# Editing a minibinder against a HEAT repeat protein

The binder covers a mostly helical surface on a HEAT repeat domain-containing protein from Bacteroidota, where hydrophobic side chains mix with polar and charged ones. The sequence shown may be one domain of that protein.

Target: MTNAERELVTKVNSGQLTIEQFNQQFPADIKKSKDYVINEIRSAIDNGNVDDLELAISLIWIAGVDKQCVDILNELLINPNHRSHQLVTKTIQELKSPSSVPFIRQMLQSNFEYLAYTGSDSDAIAKWFSWALYSIGTSDAIELMNEYSNSSDEGVRKEMAYRLSKVRM

Starting binder, 71 residues: MSEEELEKKKQQLLELELNLQYLLHQLYKAIKKGKSSSEIKKQIKEVKEQIISIAEETGDKSYEEADWYKV

Folding the sequences together gives this model.
Amino acid sequence: MTNAERELVTKVNSGQLTIEQFNQQFPADIKKSKDYVINEIRSAIDNGNVDDLELAISLIWIAGVDKQCVDILNELLINPNHRSHQLVTKTIQELKSPSSVPFIRQMLQSNFEYLAYTGSDSDAIAKWFSWALYSIGTSDAIELMNEYSNSSDEGVRKEMAYRLSKVRM
Amino acid sequence: MSEEELEKKKQQLLELELNLQYLLHQLYKAIKKGKSSSEIKKQIKEVKEQIISIAEETGDKSYEEADWYKV
């Protein structure tokens, strides 16, 4: 991103511009092509630039989320170098792609290794993933809920068992 | 509510979610530099409260259960 582009994204994120006002000023038409957004995120990941990564990630939502973003959202879920994992998980929930299930499994297997920055307990974080799996609703998602309803972590166990009971209703 | 009104509220929620992520990043930076964080924490609380208020109008149950937005 150029410095002018960074400034516009920062103005949206700080509440100084609406997304509509941003779209009137931003030089690239990111609503019509997600390629710019995906390429900026991959560039920031490859360069290890944490500040650019946070700005580029917000373009996912500014541009309007659709199924083209699933693969990059899955990668961002397991990437440790940003602080947007809750919003990434919420967006995975909304997109309902079965392709996200293996990435959610990885986060459960690591016991949320990269999420300590949230200051949240395991039951609170487990709720992000239980909702995402419930929304995806495939047999693989349900099997993952069932597996982790037997977790040694009490917060994960109780949340997954609760969510699984809602599927069977 | 109309489909148009619902879409407008979803847009407002999205802008508030982006503002929340911005404030969380500013909080991280302030703590890392040993700077005061009390005003940023107050702003985070206010944004979370706004998200809950608007989300209740949309009927999204995942917001109602989410401890993330509760302070």
């Amino acid at each position: 991103m150029t410095n002018a582009e960074r400034e516009l994204v920062t103005k949206v994120n700080s509440g100084q511009l609406t997304i509509e006002q941003f779209n009137q000023q931003f030089p690239a038409d990111i609503k019509k092509s997600k390629d710019y957004v995906i390429n900026e995120i991959r560039s920031a990941i490859d360069n290890g630039n944490v500040d650019d990564l946070e700005l580029a990630i917000s373009l996912i939502w500014i541009a309007g989320v659709d199924k083209q973003c699933v693969d990059i959202l899955n990668e961002l879920l397991i990437n440790p170098n940003h602080r947007s994992h809750q919003l990434v998980t919420k967006t995975i929930q909304e997109l309902k792609s079965p392709s996200s299930v293996p990435f959610i499994r990885q986060m459960l297997q690591s016991n949320f290794e990269y999420l300590a920055y949230t200051g949240s307990d395991s039951d609170a974080i487990a709720k992000w993933f239980s909702w995402a799996l419930y929304s995806i609703g495939t047999s693989d998602a349900i099997e993952l809920m069932n597996e982790y309803s037997n977790s040694s972590d009490e917060g994960v166990r109780k949340e997954m068992a609760y969510r699984l009971s809602k599927v069977r209703m | 509510m109309s489909e148009e009104e619902l879409e407008k509220k979803k847009q407002q929620l999205l802008e508030l979610e982006l503002n929340l992520q911005y404030l969380l990043h500013q909080l991280y930076k302030a703590i890392k530099k040993g700077k005061s964080s009390s005003e940023i924490k107050k702003q985070i609380k206010e944004v979370k409260e706004q998200i809950i208020s608007i989300a209740e109008e949309t009927g999204d149950k995942s917001y109602e259960e989410a401890d993330w937005y509760k302070v």

At the start, the binder's first helix lies across target residues that include N13, I19, W61 and L87. Its third helix and the following loop reach target Q86, K90, K127, W128 and W131.

All structures and effects here come from computational prediction, and none from measurement. Each trial makes one edit to the incumbent, the best design so far, and is judged against it.

## Trial 1: L18W

Q: What happens when binder L18, in the first helix, becomes tryptophan?

A: L18W is predicted to be severely damaging. Leucine rests against target S58 and W61, whereas tryptophan meets I57, W61 and L87. The binder moves, and its L14 loses target I19 and W61. The ring seems too bulky for the original fit.

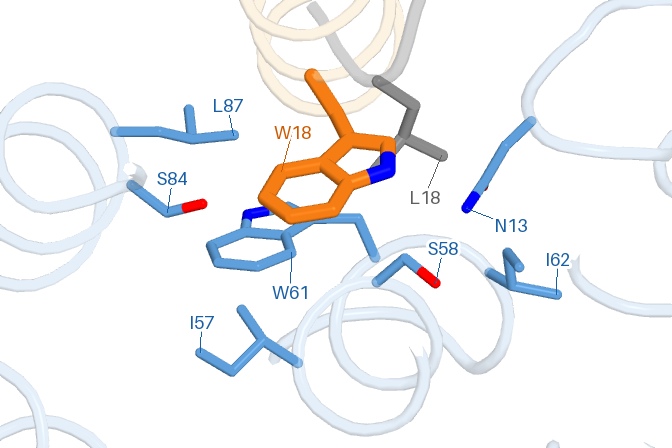
L18W near target I57, S58, W61 and L87, with the old side chain gray, the new one orange and target residues blue. Here and below, any dashes link polar atoms that lie close in one sampled model; a bond that most other predictions lack is treated as absent in the text.

## Trial 2: N19E

Q: How does glutamate fare in place of binder N19, in the first helix?

A: The design is predicted to bind worse. Asparagine hydrogen-bonds to the backbone of target N13, while glutamate only leans on target S14. A carboxylate cannot donate a hydrogen bond, which may explain the loss.

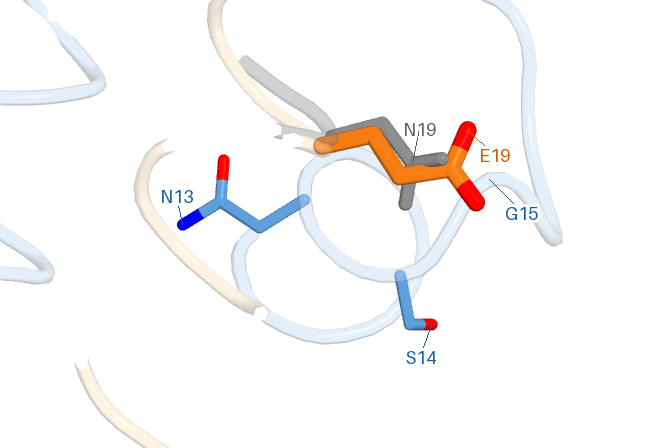
N19E beside target N13, S14 and G15.

## Trial 3: N19A

Q: What about alanine at the same position?

A: N19A is predicted to be damaging. The methyl group just grazes target N13 and cannot bond to its backbone. Binder E65 also loses its salt bridge to target K127. Since no charge is added here, the missing hydrogen bond is the likelier common cause at position 19.

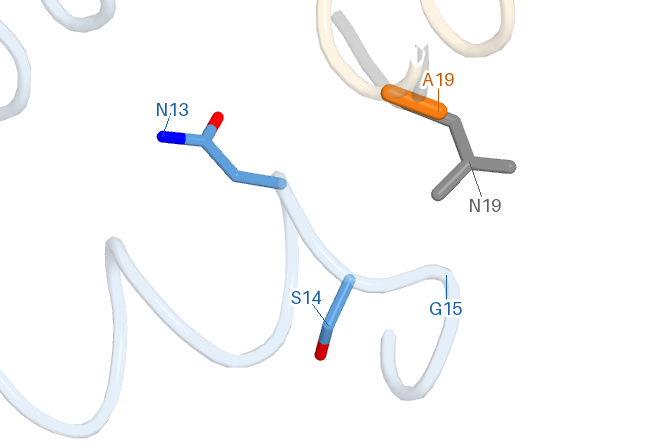
N19A with target N13, S14 and G15.

## Trial 4: Q11I

Q: What does isoleucine do in place of binder Q11, early in the first helix?

A: Q11I is predicted to be tolerated, with no clear change. Both side chains merely brush target I19, so the added hydrophobic surface probably has little to bury against. The incumbent stays.

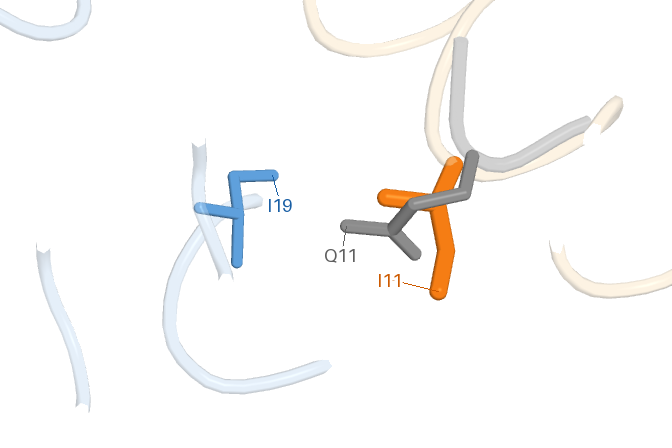
Q11I next to target I19.

## Trial 5: E15R

Q: What follows from reversing the charge of binder E15, in the first helix?

A: With E15R, the binder is predicted to bind worse. Glutamate contacts target T18 and I19 and hydrogen-bonds to the I19 backbone. Arginine still touches I19 but leaves T18, bonding instead to the backbone of target V12 and L17. Farther off, binder E65 loses its salt bridge to target K127.

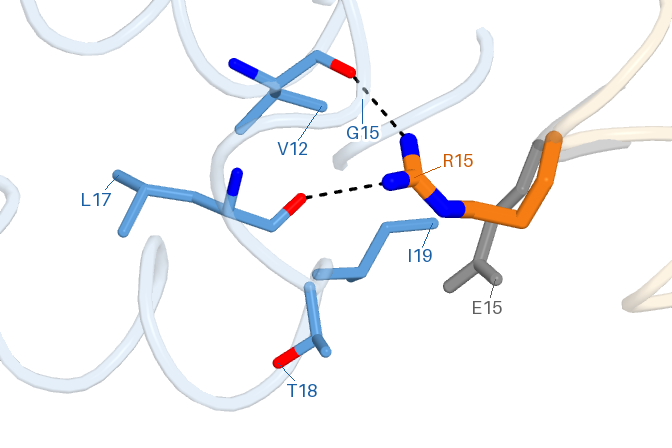
E15R among target V12, L17, T18 and I19.

## Trial 6: E15Q

Q: And if binder E15 becomes its neutral amide, glutamine?

A: This edit is predicted to be damaging too. Glutamine keeps the glutamate's contacts and adds hydrogen bonds to the backbone of target V12 and L17. However, binder L18 loses target W61, and the salt bridge from binder E65 to target K127 disappears again. Extra local bonds do not guarantee a better interface.

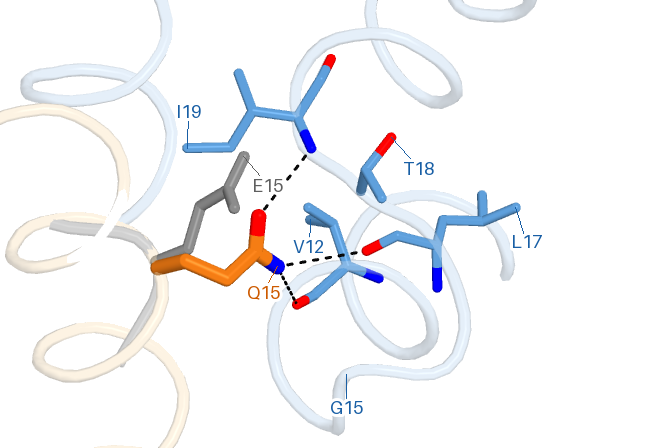
E15Q among target V12, L17, T18 and I19.

## Trial 7: E15M

Q: How does methionine compare at binder position 15?

A: E15M is predicted to be tolerated, and the incumbent is unchanged. Methionine lies against target I19 with no hydrogen bond, so neither that bond nor the negative charge seems essential. Unlike arginine and glutamine, it spares the distant salt bridge to target K127, though the local contacts do not explain why.

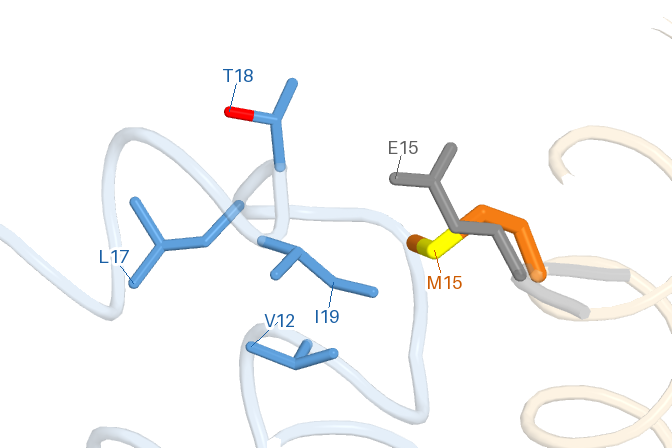
E15M near target T18 and I19.

## Trial 8: L24Y

Q: What is the effect of tyrosine at binder L24, in the first helix?

A: L24Y is predicted to be advantageous and becomes the incumbent. Leucine has no consistent contact with the target. Tyrosine reaches target Q86, Y117 and T118 and hydrogen-bonds to Q86, so its longer side chain plausibly bridges a gap.

The binder's far end also rearranges: A66 meets target W131 and D67 meets target K127, while binder D60 loses its salt bridge to target K90.

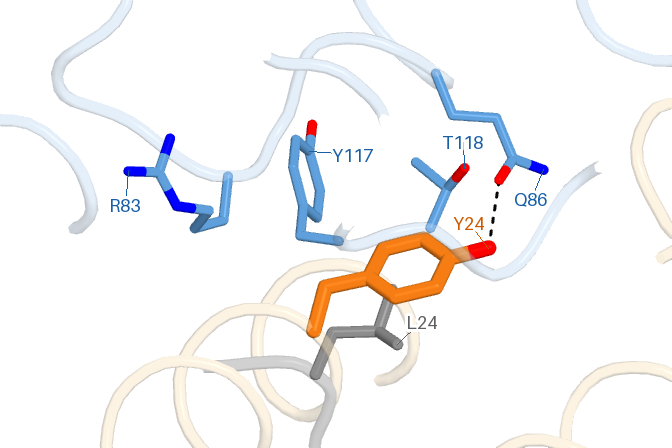
L24Y with target Q86, Y117 and T118.

## Trial 9: W68S

Q: What happens when binder W68, in the terminal loop, shrinks to serine?

A: W68S is predicted to be tolerated, so the incumbent remains. Tryptophan sits against target T89, K90, Q93 and W128, with its backbone bonded to target Q86. Serine only skims this region. Either the large ring contributes little overall, or a new hydrogen bond from binder S62 to target K90 helps compensate.

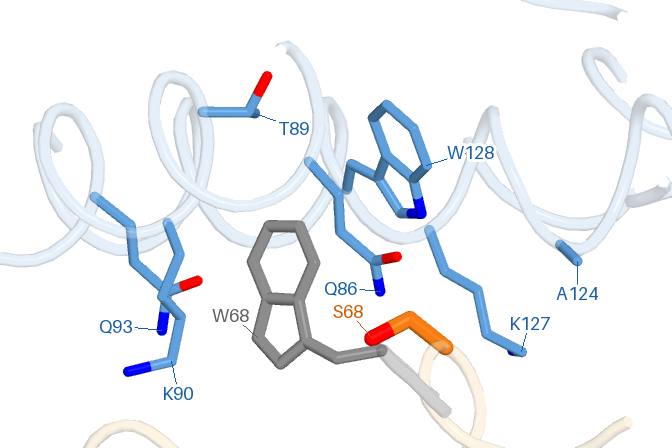
W68S near target Q86, T89, K90, Q93 and W128.

## Trial 10: D67W

Q: How does tryptophan fare at the neighbouring loop residue, binder D67?

A: The variant is predicted to bind worse. Aspartate lies against the positively charged target K127, while tryptophan contacts target Q86. Binder Y24 and the backbone of binder W68 both lose their hydrogen bonds to Q86, suggesting that the ring crowds an occupied site.

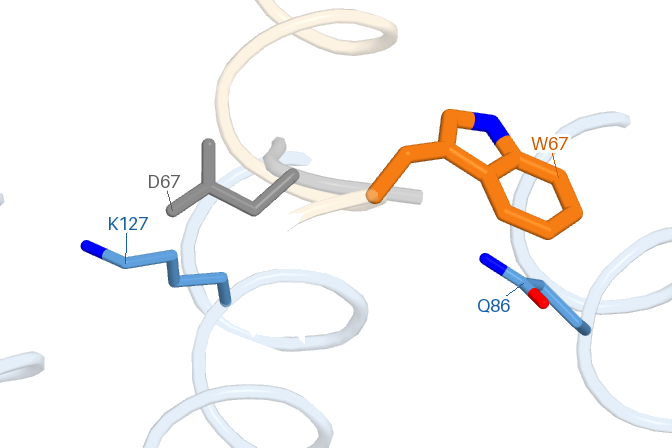
D67W with target Q86 and K127.

## Trial 11: Y22V

Q: What comes of replacing binder Y22, in the first helix, with valine?

A: Y22V is predicted to be very damaging. Tyrosine covers target N13 and S14, but valine reaches only N13, and binder H25 loses its hydrogen bond to target D51. The smaller reach probably matters, and valine's weak preference for helices may add to the cost.

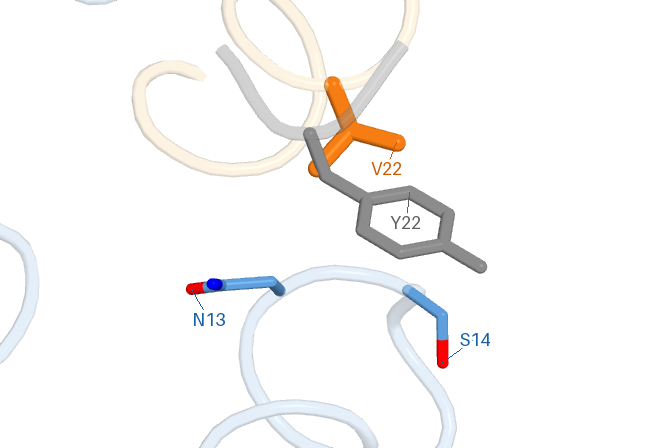
Y22V beside target N13 and S14.

## Trial 12: W68Y

Q: What does tyrosine do in place of binder W68?

A: The W68Y design is predicted to bind better and takes over as incumbent, carrying L24Y with it. Like tryptophan, tyrosine contacts target T89, K90 and W128. It also hydrogen-bonds to target Q93 and the K90 backbone.

Nearby, binder D67 gains a salt bridge to target K127 and binder E65 bonds to target Q93. Binder Q21 replaces Y24 as a hydrogen-bond partner of target Q86. Since serine and tryptophan fare alike, the benefit probably comes from a ring that positions a hydroxyl well, rather than from bulk alone.

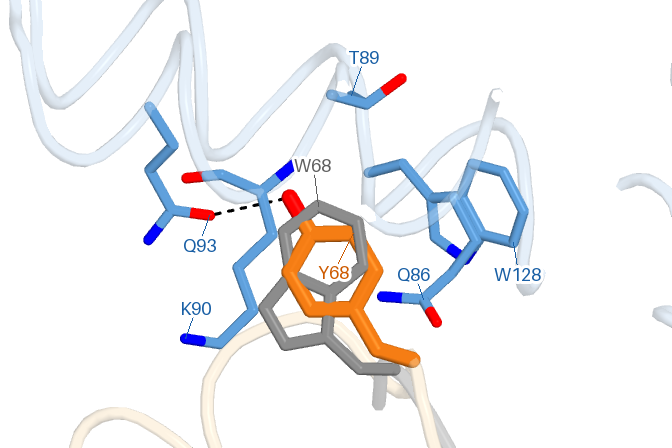
W68Y among target Q86, T89, K90, Q93 and W128.

## Trial 13: N19T

Q: How does threonine behave at binder N19?

A: N19T is predicted to be tolerated, leaving the incumbent in place. Threonine preserves the hydrogen bond to the backbone of target N13 that glutamate and alanine lose. Together, these variants suggest that the position needs a small hydrogen-bond donor.

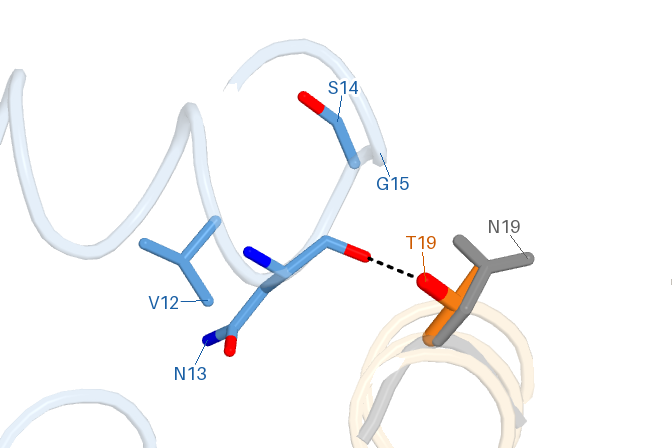
N19T near target V12, N13, S14 and G15.

## Trial 14: E17L

Q: What if binder E17, in the first helix, becomes leucine?

A: Binding is predicted to be much worse. In the incumbent, glutamate touches target L87 and forms a salt bridge with target K90. Leucine keeps only the L87 contact. The binder settles differently, with its L18 leaving target I62 and its Q21 losing the bond to target Q86. The charge pair may help hold the helix in position.

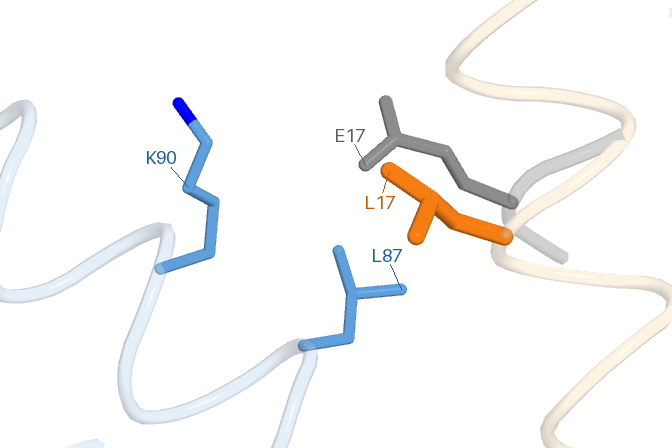
E17L with target L87 and K90.

## Trial 15: E17H

Q: How does a polar ring, histidine, fare at binder position 17?

A: E17H is predicted to be damaging, though less so than leucine. It too keeps target L87 and loses the salt bridge to target K90. Binder Q21 and E65 give up their bonds to target Q86 and Q93, respectively. Polarity alone apparently cannot replace the negative charge.

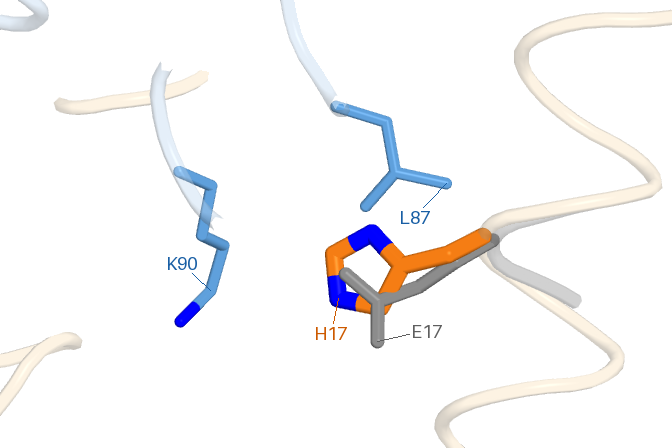
E17H with target L87 and K90.

## Trial 16: Q11E

Q: What does a negative charge do at binder Q11?

A: Q11E is predicted to be tolerated, with no real gain or loss, and is not carried forward. Glutamine lightly touches target I19 and E20. Glutamate sits more firmly against I19 but brings a like charge near E20. These effects may cancel, or this peripheral position may simply matter little.

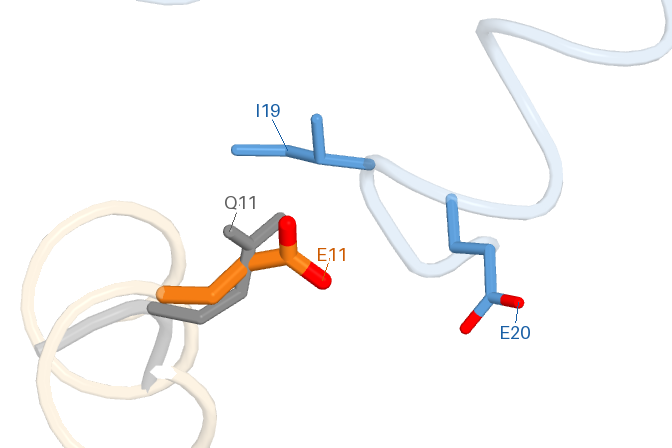
Q11E beside target I19 and E20.

## Trial 17: L14N

Q: What results from changing binder L14, in the first helix, to asparagine?

A: L14N is predicted to be strongly damaging. Leucine nestles against target I19 and W61. Asparagine stays by W61 and bonds to its backbone but loses I19, and binder E17 loses its salt bridge to target K90. An amide seems a poor substitute on this hydrophobic patch.

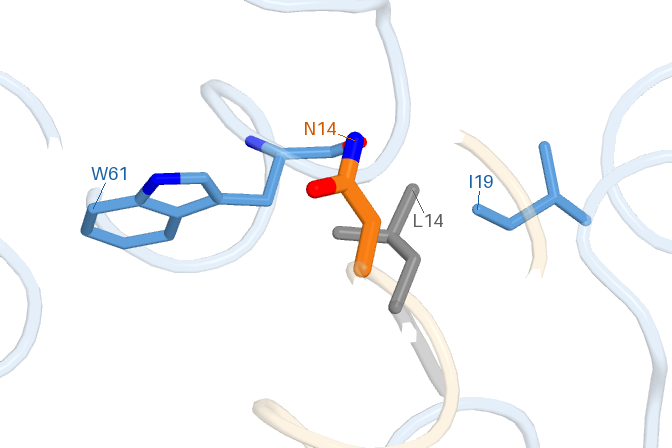
L14N with target I19 and W61.

## Trial 18: Q21E

Q: What happens when binder Q21, in the first helix, becomes glutamate?

A: With Q21E, the design is predicted to bind worse. Both side chains contact target S84 and L87, but glutamate lacks the hydrogen bond to target Q86. Binder Y24 regains its own bond to Q86, while binder H25 loses target R83. Although the shape is similar, a neutral amide able to donate a hydrogen bond appears to suit this site better.

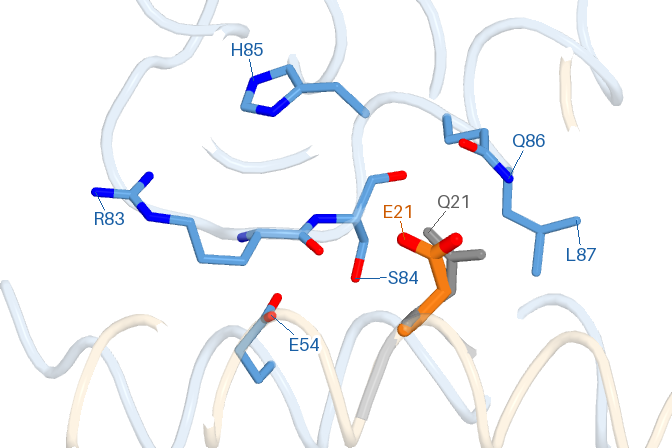
Q21E near target R83, S84, Q86 and L87.

## The resulting design

The best design carries L24Y and W68Y. It is predicted to bind far better than the starting binder, and its interface is modelled with confidence.

Final binder: MSEEELEKKKQQLLELELNLQYLYHQLYKAIKKGKSSSEIKKQIKEVKEQIISIAEETGDKSYEEADYYKV

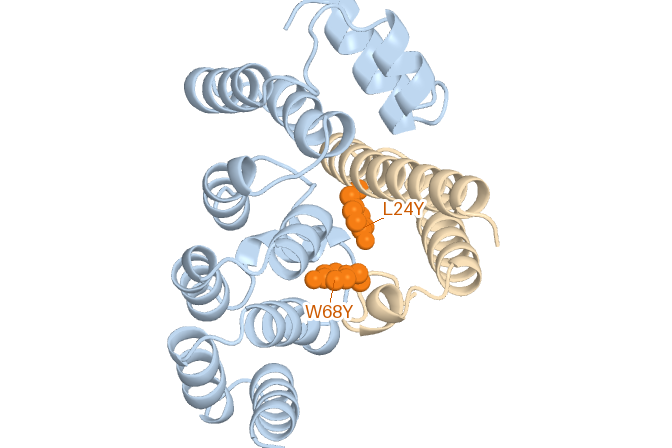
The whole final complex, with the target pale blue, the binder pale orange and the side chains that differ from the start as orange spheres.

## What this target wants from a binder

Along the binder's first helix, the predictions favor leucine-sized hydrophobic side chains at positions 14 and 18, against the patch around target W61. They favor an acid at 17 for target K90, a small donor at 19 for the backbone of target N13, and glutamine at 21 for target Q86. Tyrosine suits position 22, over target N13 and S14, and position 24, against target Y117 and T118.

In the binder's terminal loop, they favor aspartate at 67 beside target K127. At 68 they favor tyrosine, which combines ring contacts with hydrogen bonds to target Q93 and the K90 backbone.

Binder position 11 accepts both replacements tried, while position 15 accepts methionine but not arginine or glutamine. The predictions argue against tryptophan at 18 or 67, asparagine at 14, valine at 22, glutamate at 19 or 21, alanine at 19, and removing the charge at 17.